User: The target is the YjcQ protein, or possibly one domain of it.

Target sequence: MENFKVIYRILNILEKAMDYDEFDMNSISAETMKISEARWIKLMMLLSKEGYIDGVIIKQSLDGEYAMSVSSPQITLKGLEYLEENSLMKKAAKLAKGIAEII

Starting binder sequence: SRPVDKLSKLQQDQFRAVLTFLFGSPEEVQRRAAEEMAEDLAQIVYETEGVPAEETAEKFRRLIEELQAQ

A model of the two together, with the target as the first chain:
Amino acid sequence: MENFKVIYRILNILEKAMDYDEFDMNSISAETMKISEARWIKLMMLLSKEGYIDGVIIKQSLDGEYAMSVSSPQITLKGLEYLEENSLMKKAAKLAKGIAEII
Amino acid sequence: SRPVDKLSKLQQDQFRAVLTFLFGSPEEVQRRAAEEMAEDLAQIVYETEGVPAEETAEKFRRLIEELQAQ
């Protein structure tokens, strides 16, 4: 699945998680997204660096390598804006839901 | 009766358009395993619309197989 669609899924799940005090990290895991752990880490770092999510700690070691720790990811206002601007995933899911109700 | 028989031509084309959007091209939709696409679609519908994936995955799999056979 394309990175754009994975990014949408992560942000959408985090938006819905705003109603609850606890967050299940498995809901956005590399396994759930069906991507490699290496790709998942890079996408999470990208989302954090670009201001779409909070709750990700990125450290750069003395040799220049990055380390990432995720404790309680939260969607930001910029992430919410992204969801509003990218409605095609929602339209596709809603149409598929309607089809499933017929068949 | 078969799932495809419950849908109009327009509804079948709309569902094909959803698959093409998610999986990239009509060629990929024809090539990919129906079970894999159905599981992915059911998960996305669950994440977005709240319907449990186990209620929809088998329905999507059967419909995708029928459309691939055309």
């Amino acid at each position: 699945m394309e990175n754009f669609k994975v990014i949408y899924r992560i942000l959408n799940i985090l938006e819905k998680a705003m109603d609850y005090d606890e967050f299940d990290m498995n809901s956005i895991s590399a396994e759930t997204m069906k991507i490699s752990e290496a790709r998942w880490i890079k996408l999470m770092m990208l989302l954090s660096k670009e201001g779409y999510i909070d709750g990700v700690i990125i450290k750069q070691s003395l040799d220049g390598e990055y380390a990432m720790s995720v404790s309680s990811p939260q969607i930001t206002l910029k992430g919410l804006e992204y969801l509003e601007e990218n409605s095609l995933m929602k339209k596709a899911a809603k149409l598929a839901k309607g089809i499933a109700e017929i068949i | 009766s078969r799932p495809v028989d419950k849908l109009s031509k327009l509804q079948q084309d709309q569902f094909r358009a959803v698959l093409t959007f998610l999986f990239g091209s009509p060629e990929e939709v024809q090539r990919r395993a129906a079970e894999e696409m159905a599981e992915d679609l059911a998960q996305i519908v669950y994440e977005t619309e709240g319907v449990p994936a186990e209620e929809t995955a088998e329905k999507f799999r059967r419909l995708i197989e029928e459309l691939q056979a055309q």

Reply: All structures and binding changes here come from a computational model, not from measurement.

User: The first design is Asp40→Tyr/Glu47→Arg/Thr56→Asp. Binder Asp40 forms a salt bridge with target Lys34, and Thr56 touches target Ala100. Glu47 pairs with target Arg9, makes a backbone hydrogen bond with Asn12 and touches Ile13. Would this improve on the starting sequence?

Reply: No, it is a large predicted setback. No reliable binding pose emerges. Removing both salt bridges and placing a positive charge near target Arg9 could be responsible, but the substitutions cannot be judged separately.

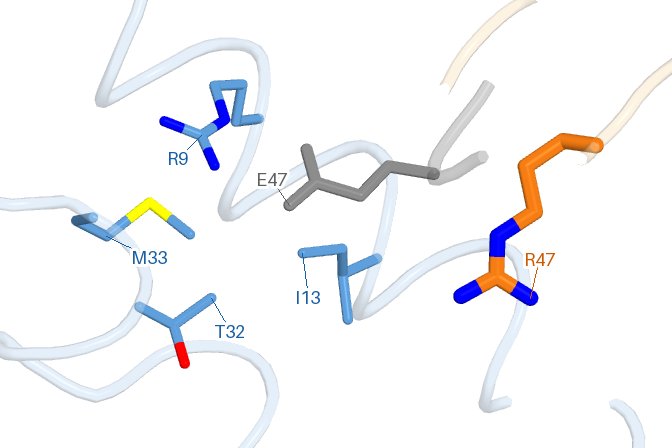
Glu47→Arg, overlaid on the earlier pose near target Arg9 and Ile13, with the old side chain gray, the new one orange and target residues blue. The close-ups each come from a single predicted structure, whose polar contacts are dashed; only those that persist from model to model count as bonds in the text.

User: Does Ala33→Ser/Ile44→Val damage the interface? Binder Ala33 sits in a loop without lasting target contact, while Ile44, in helix 3, rests against target Arg9 and Met89.

Reply: No, predicted binding holds, and the parent sequence stays. Ser33 also makes no lasting contact. The shorter Val44 only grazes the target, while binder Gln11 gains contact with target Ile99. Some looseness at 44 seems tolerable.

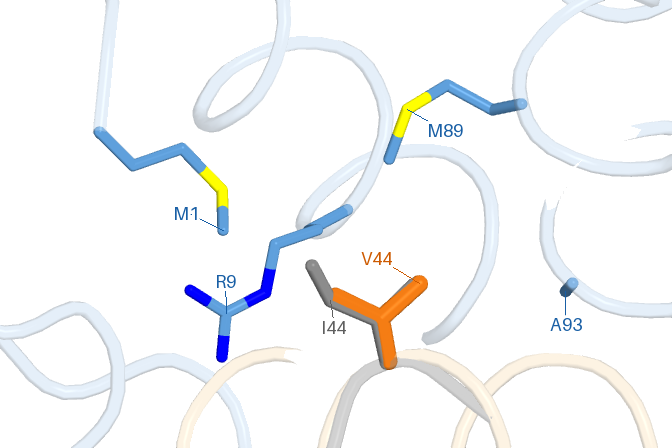
Ile44→Val beside target Met1, Arg9, Met89 and Ala93.

User: Should I expect Leu7→Trp/Leu41→Met/Glu47→Val to change binding? Binder Leu7 lies against target Ile99, Ile102 and Ile103, Leu41 against Ala96, and Glu47 pairs with Arg9.

Reply: Yes, the prediction is much worse. The model cannot place this binder convincingly. Tryptophan may crowd the isoleucine patch, and valine cannot make Glu47's salt bridge, though the cause is uncertain.

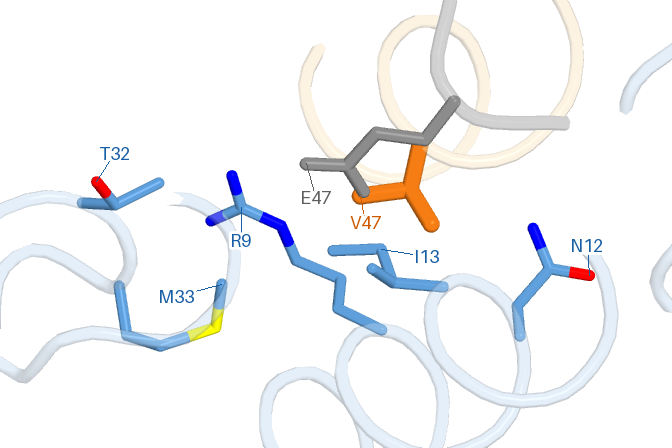
Glu47→Val near target Arg9, Asn12 and Ile13.

User: Would Glu47→Gln alone be an improvement? That glutamate contacts target Arg9, Asn12 and Ile13.

Reply: No, it is predicted to be a lateral change and is not kept. Gln47 loses the salt bridge but retains the Asn12 hydrogen bond and Ile13 contact. The charge therefore seems dispensable when a similarly shaped polar residue takes its place.

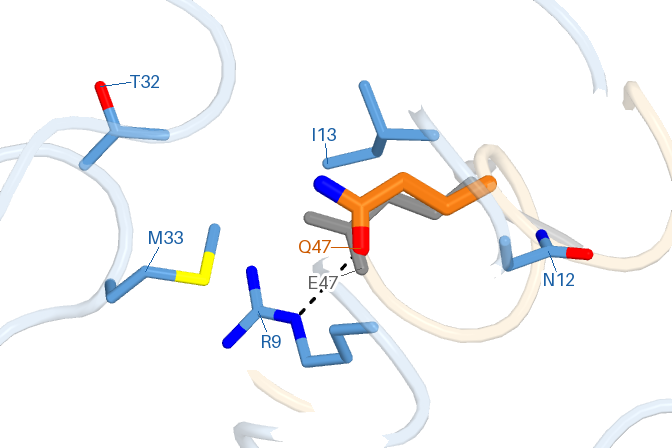
Glu47→Gln near target Arg9, Asn12 and Ile13.

User: Does Leu7→Ala/Glu47→Pro/Glu49→Asn harm the interface? Binder Leu7 covers the target's terminal isoleucines, and Glu47 pairs with Arg9. Glu49 lies along target Ala93, Lys94 and Lys97, forming a salt bridge with the last.

Reply: Yes, binding likely suffers. Ala7 hardly reaches the isoleucines, Pro47 keeps only Ile13, and Asn49 has no stable contact. Binder Thr48 and Val51 lose contacts while Val45 and Tyr46 gain some, suggesting that proline may distort helix 3.

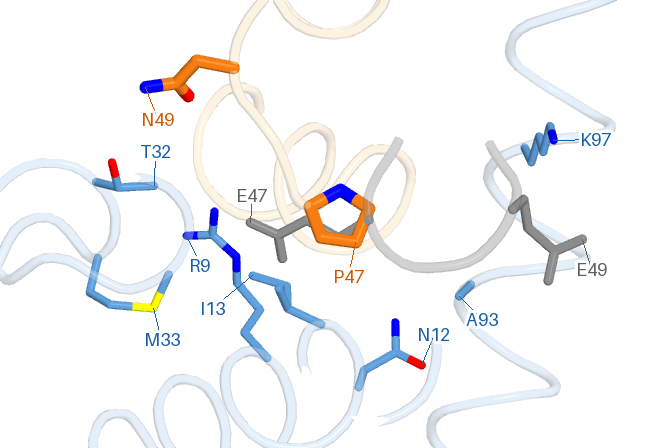
Glu47→Pro and Glu49→Asn with target Arg9, Ile13, Ala93 and Lys97.

User: Will Leu22→Ile/Asp40→Glu/Leu41→Gly leave binding intact? Binder Leu22 touches target Lys5 and Met89, Asp40 pairs with Lys34, and Leu41 meets Ala96.

Reply: No, modelled binding is far worse, with no dependable pose. Two substitutions are chemically mild, but glycine removes a hydrophobic side chain and tends to destabilize helices. That makes it a plausible, unproven cause.

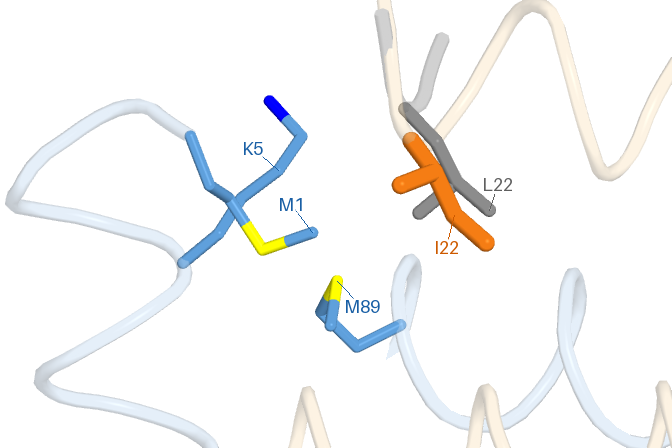
Leu22→Ile, overlaid on the earlier pose beside target Met1, Lys5 and Met89.

User: Would Leu7→Phe/Leu22→Asp/Glu47→Tyr improve the binder? Its Leu7 contacts the target's terminal isoleucines, Leu22 meets Lys5 and Met89, and Glu47 pairs with Arg9.

Reply: No, the model predicts a major setback and finds no trustworthy pose. Aspartate puts a charge at a hydrophobic contact, and either new ring might fit poorly.

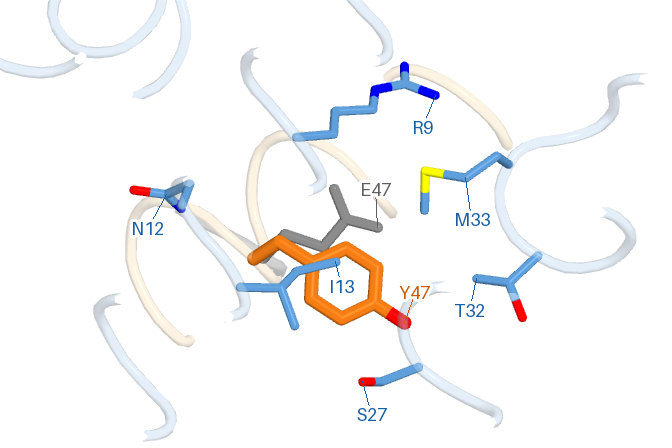
Glu47→Tyr near target Arg9, Asn12, Ile13 and Ser27.

User: Does Gln11→Met damage the interface? Binder Gln11, in helix 1, only brushes target Ile99 and Ile102.

Reply: No, it likely benefits binding, and this becomes the parent sequence. Met11 settles against Ile102, and binder Asp40 adds contact with target Lys34. A flexible, nonpolar side chain probably suits the isoleucine patch better than an amide.

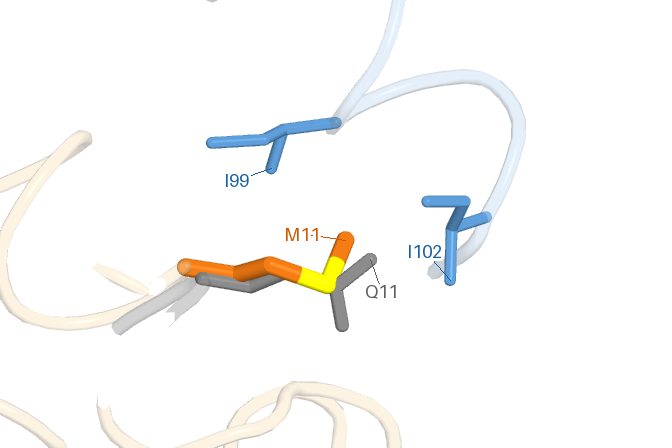
Gln11→Met beside target Ile99 and Ile102.

User: Should I expect Gln14→Glu/Gln43→Ile/Thr48→Val to change binding? Binder Gln14 touches target Leu95, Gln43 skims Arg9 and Thr32, and Thr48 sits against Lys90 and Ala93.

Reply: Yes, for the worse, according to the model. Glu14 and Val48 keep the same partners, Ile43 still skims Arg9, and binder Glu49 gains a salt bridge with target Lys90. These contacts do not explain the decline.

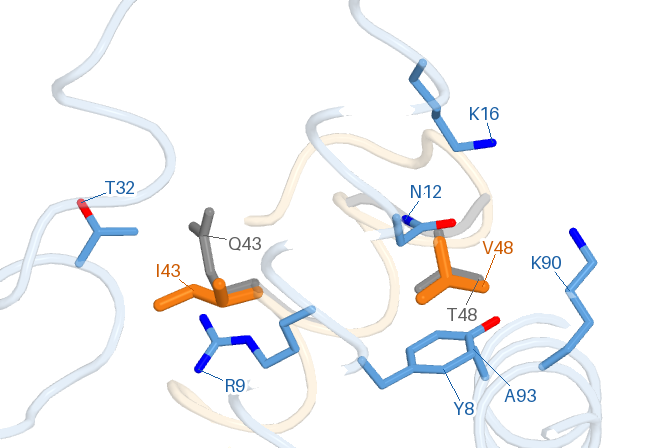
Thr48→Val and Gln43→Ile with target Arg9, Thr32, Lys90 and Ala93.

User: Would Met11→Val/Val51→Gln improve on the parent sequence? Binder Met11 touches target Ile102, and Val51, in a loop, touches Lys97.

Reply: No, it is a predicted setback. Val11 meets Ile99 instead, and Gln51 only grazes target Lys97 and Glu101. Binder Glu49 loses its salt bridge, while Gln14 and Thr56 lose their contacts, so the fit may loosen broadly.

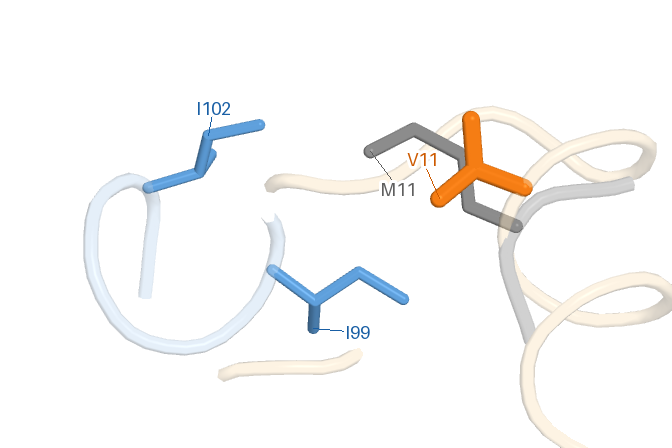
Met11→Val beside target Ile99 and Ile102.

User: Does Met11→Gln/Phe21→Tyr/Thr48→Ile hurt the interface? Binder Met11 touches target Ile102, and Thr48 touches Lys90 and Ala93. Phe21 lies among target Lys5, Leu88, Met89 and Ala92, with a backbone hydrogen bond to Lys5.

Reply: No, binding is expected to benefit, making this the new parent sequence. Tyr21 keeps the same partners, Gln11 touches Ile99, and Ile48 adds target Tyr8 and Met89, although binder Asp40 and Lys59 lose some packing. Wider hydrophobic coverage at 48 could explain the gain, but that substitution is not tested alone.

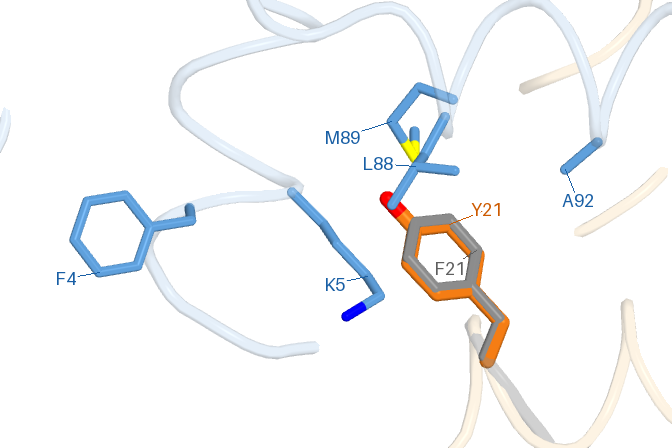
Phe21→Tyr among target Phe4, Lys5, Leu88, Met89 and Ala92.

User: Will Lys6→Trp/Glu47→Asp/Leu63→Ala leave binding intact? Binder Lys6 and Leu63 both touch target Ile103, and Glu47 contacts Arg9, Asn12 and Ile13.

Reply: No, predicted binding falls sharply. Asp47 keeps the salt bridge and Ile13 contact, with its backbone hydrogen bond moving to target Lys16. Trp6 merely brushes Ile102, Ala63 hardly reaches Ile103, and binder Gln11 loses Ile99. Uncovering the end of the target's helix may be the main cost.

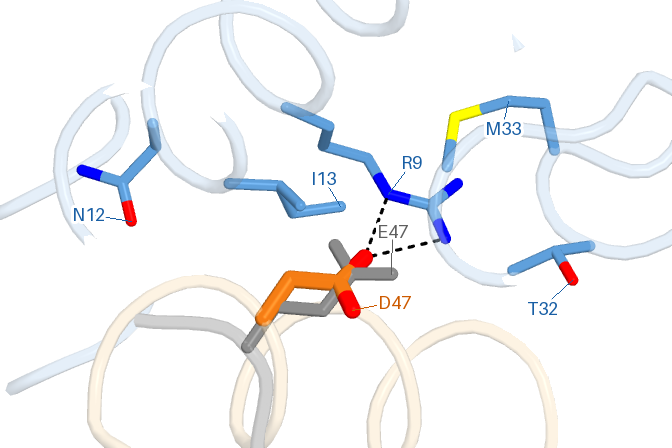
Glu47→Asp near target Arg9, Asn12 and Ile13.

User: Would Phe15→Val/Glu47→Gln/Phe60→Ile be an improvement? Binder Phe15 touches target Ile99, Glu47 pairs with Arg9, and Phe60, in helix 4, covers Ala96 and Ala100.

Reply: No, it is a large setback in the model. Val15 still touches Ile99, but Ile60 leaves both alanines and Gln47 makes only faint contacts. Since Glu47→Gln alone is neutral in an earlier parent sequence, losing the rings is the likelier cause, perhaps partly through the binder's own core.

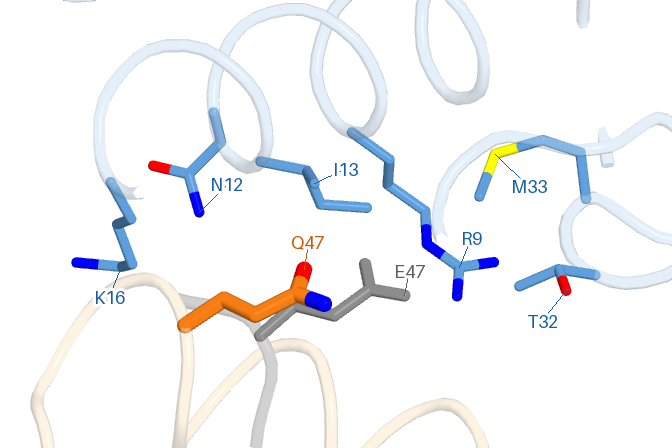
Glu47→Gln near target Arg9, Asn12, Ile13 and Lys16.

User: Does Tyr21→Phe/Gln43→Ile/Ile48→Phe damage the interface? Binder Tyr21 sits by target Lys5, Leu88, Met89 and Ala92, Gln43 skims Arg9 and Thr32, and Ile48 meets Tyr8, Met89, Lys90 and Ala93.

Reply: Yes, binding likely suffers badly. Yet Phe21 adds target Phe4, Phe48 adds Asn12, and Ile43 still skims Arg9, so lost contacts offer little explanation. The ring at 48 may be too bulky. Gln43→Ile is also suspect, as both designs carrying it fare worse.

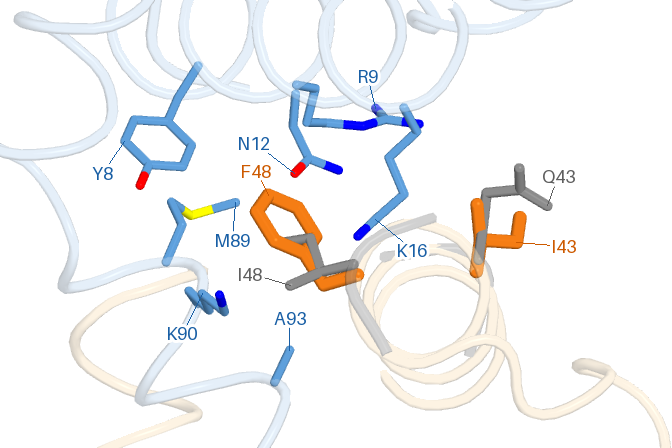
Ile48→Phe and Gln43→Ile with target Tyr8, Arg9, Asn12, Met89 and Ala93.

User: Should I expect Thr56→Val to change binding? Binder Thr56, in helix 4, rests against target Ala100.

Reply: No, the prediction leaves it intact, and the parent sequence stays. Valine has nearly the same shape and keeps that contact, suggesting that the hydroxyl contributes little.

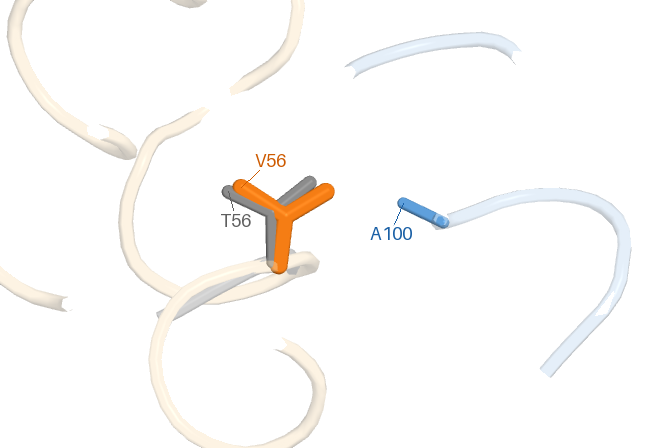
Thr56→Val beside target Ala100.

User: Would Val18→Ile/Ala33→Ser improve on the parent sequence? Binder Val18, in helix 1, touches target Ala92 and Leu95, while Ala33 has no lasting contact.

Reply: Yes, it is a predicted improvement, and both substitutions carry forward. Ile18 extends to target Ala96, while Ser33 stays off the interface. Binder Asp40 regains packing against target Lys34, and Gln11 loses Ile99. The extra carbon at 18 plausibly fills space over the small alanines, though a contribution from Ser33 cannot be excluded.

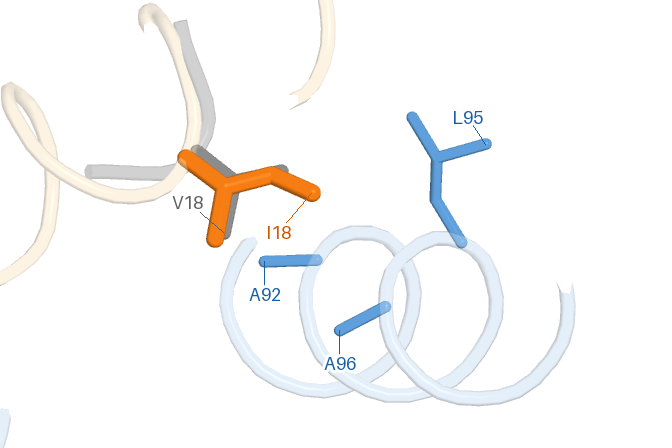
Val18→Ile against target Ala92, Leu95 and Ala96.

User: Does Lys6→Val/Glu47→Gln/Lys59→Met harm the interface? Binder Lys6 touches target Ile102 and Ile103, and Glu47 pairs with Arg9. Lys59 touches Ile103 and hydrogen-bonds to the target backbone at Ala100 and Ile103.

Reply: Yes, predicted binding suffers greatly. Gln47 hydrogen-bonds to Arg9 and keeps Ile13, but Val6 only grazes Ile102. Met59 retains Ile103 but loses both hydrogen bonds. The lysines probably help hold the target's helix end, where exposed carbonyls suit a positive amine.

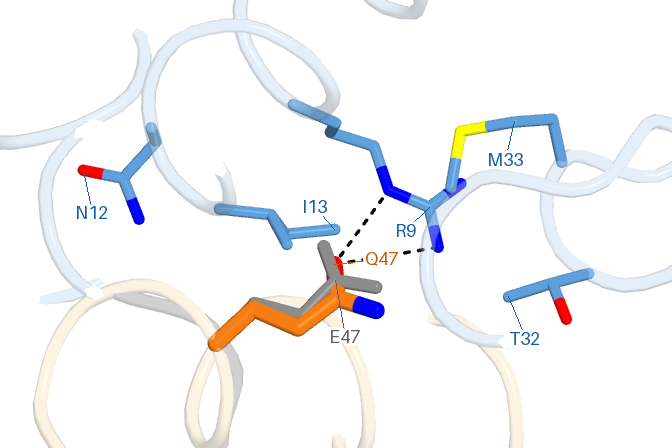
Glu47→Gln with target Arg9, Asn12 and Ile13.

User: Will Glu39→Tyr/Glu49→Ala/Val51→Ile leave binding intact? Binder Glu39 brushes target Lys34, Val51 touches Lys97, and Glu49 lies along Ala93 and Lys94 while pairing with Lys97.

Reply: No, it is predicted to worsen. Tyr39 makes no stable contact, and Ile51 keeps Lys97. Ala49 still touches Lys97 but gives up the salt bridge and its other partners, a likely cost on this lysine-rich surface.

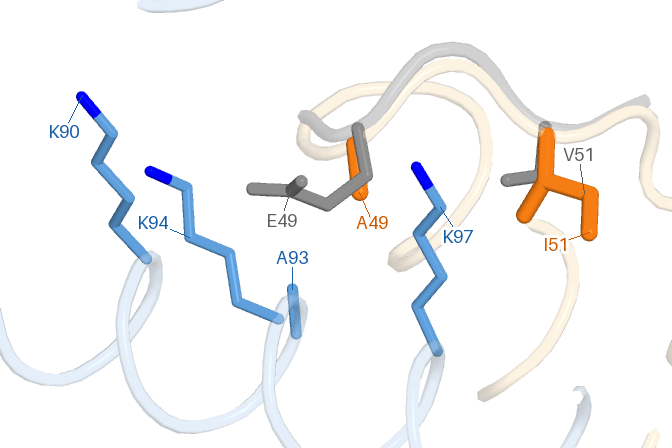
Glu49→Ala and Val51→Ile with target Lys90, Ala93, Lys94 and Lys97.

User: Which design is best overall?

Reply: It is the one carrying Val18→Ile/Phe21→Tyr/Ala33→Ser/Thr48→Ile relative to the start. Its predicted binding is far better than the starting binder's, and its interface is modelled with confidence.

Final sequence: SRPVDKLSKLQQDQFRAILTYLFGSPEEVQRRSAEEMAEDLAQIVYEIEGVPAEETAEKFRRLIEELQAQ

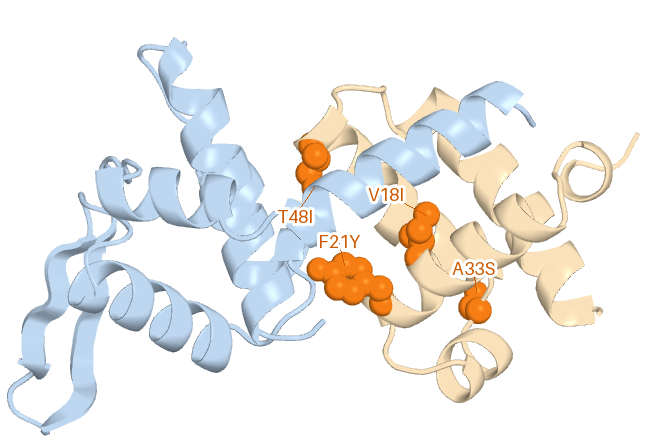
The final complex, with the target pale blue, the binder pale orange and side chains that differ from the start as orange spheres.

User: What does this target want from a binder?

Reply: The predictions favor hydrophobic coverage of the target's last helix, from Leu88 onward. On the binder, that means isoleucine at 18 and 48, an aromatic ring at 21, leucine at 7, 22, 41 and 63, and phenylalanine at 15 and 60. Methionine at 11 helps on its own, although the best design has glutamine.

Around this surface, they favor binder Lys6 and Lys59 at the target's helix end, Glu49 facing target Lys97, and Asp40 facing Lys34. Position 47 accepts glutamate or, in the starting design, glutamine, and 56 takes threonine or valine.

Most warnings come from combined substitutions, so individual blame is uncertain. The predictions argue against shrinking the large hydrophobic residues, removing those lysines or Glu49, and putting glycine or proline in helix 3. They also discourage rings at 7, 47 or 48, isoleucine at 43, a negative charge at 22, and a positive charge facing target Arg9.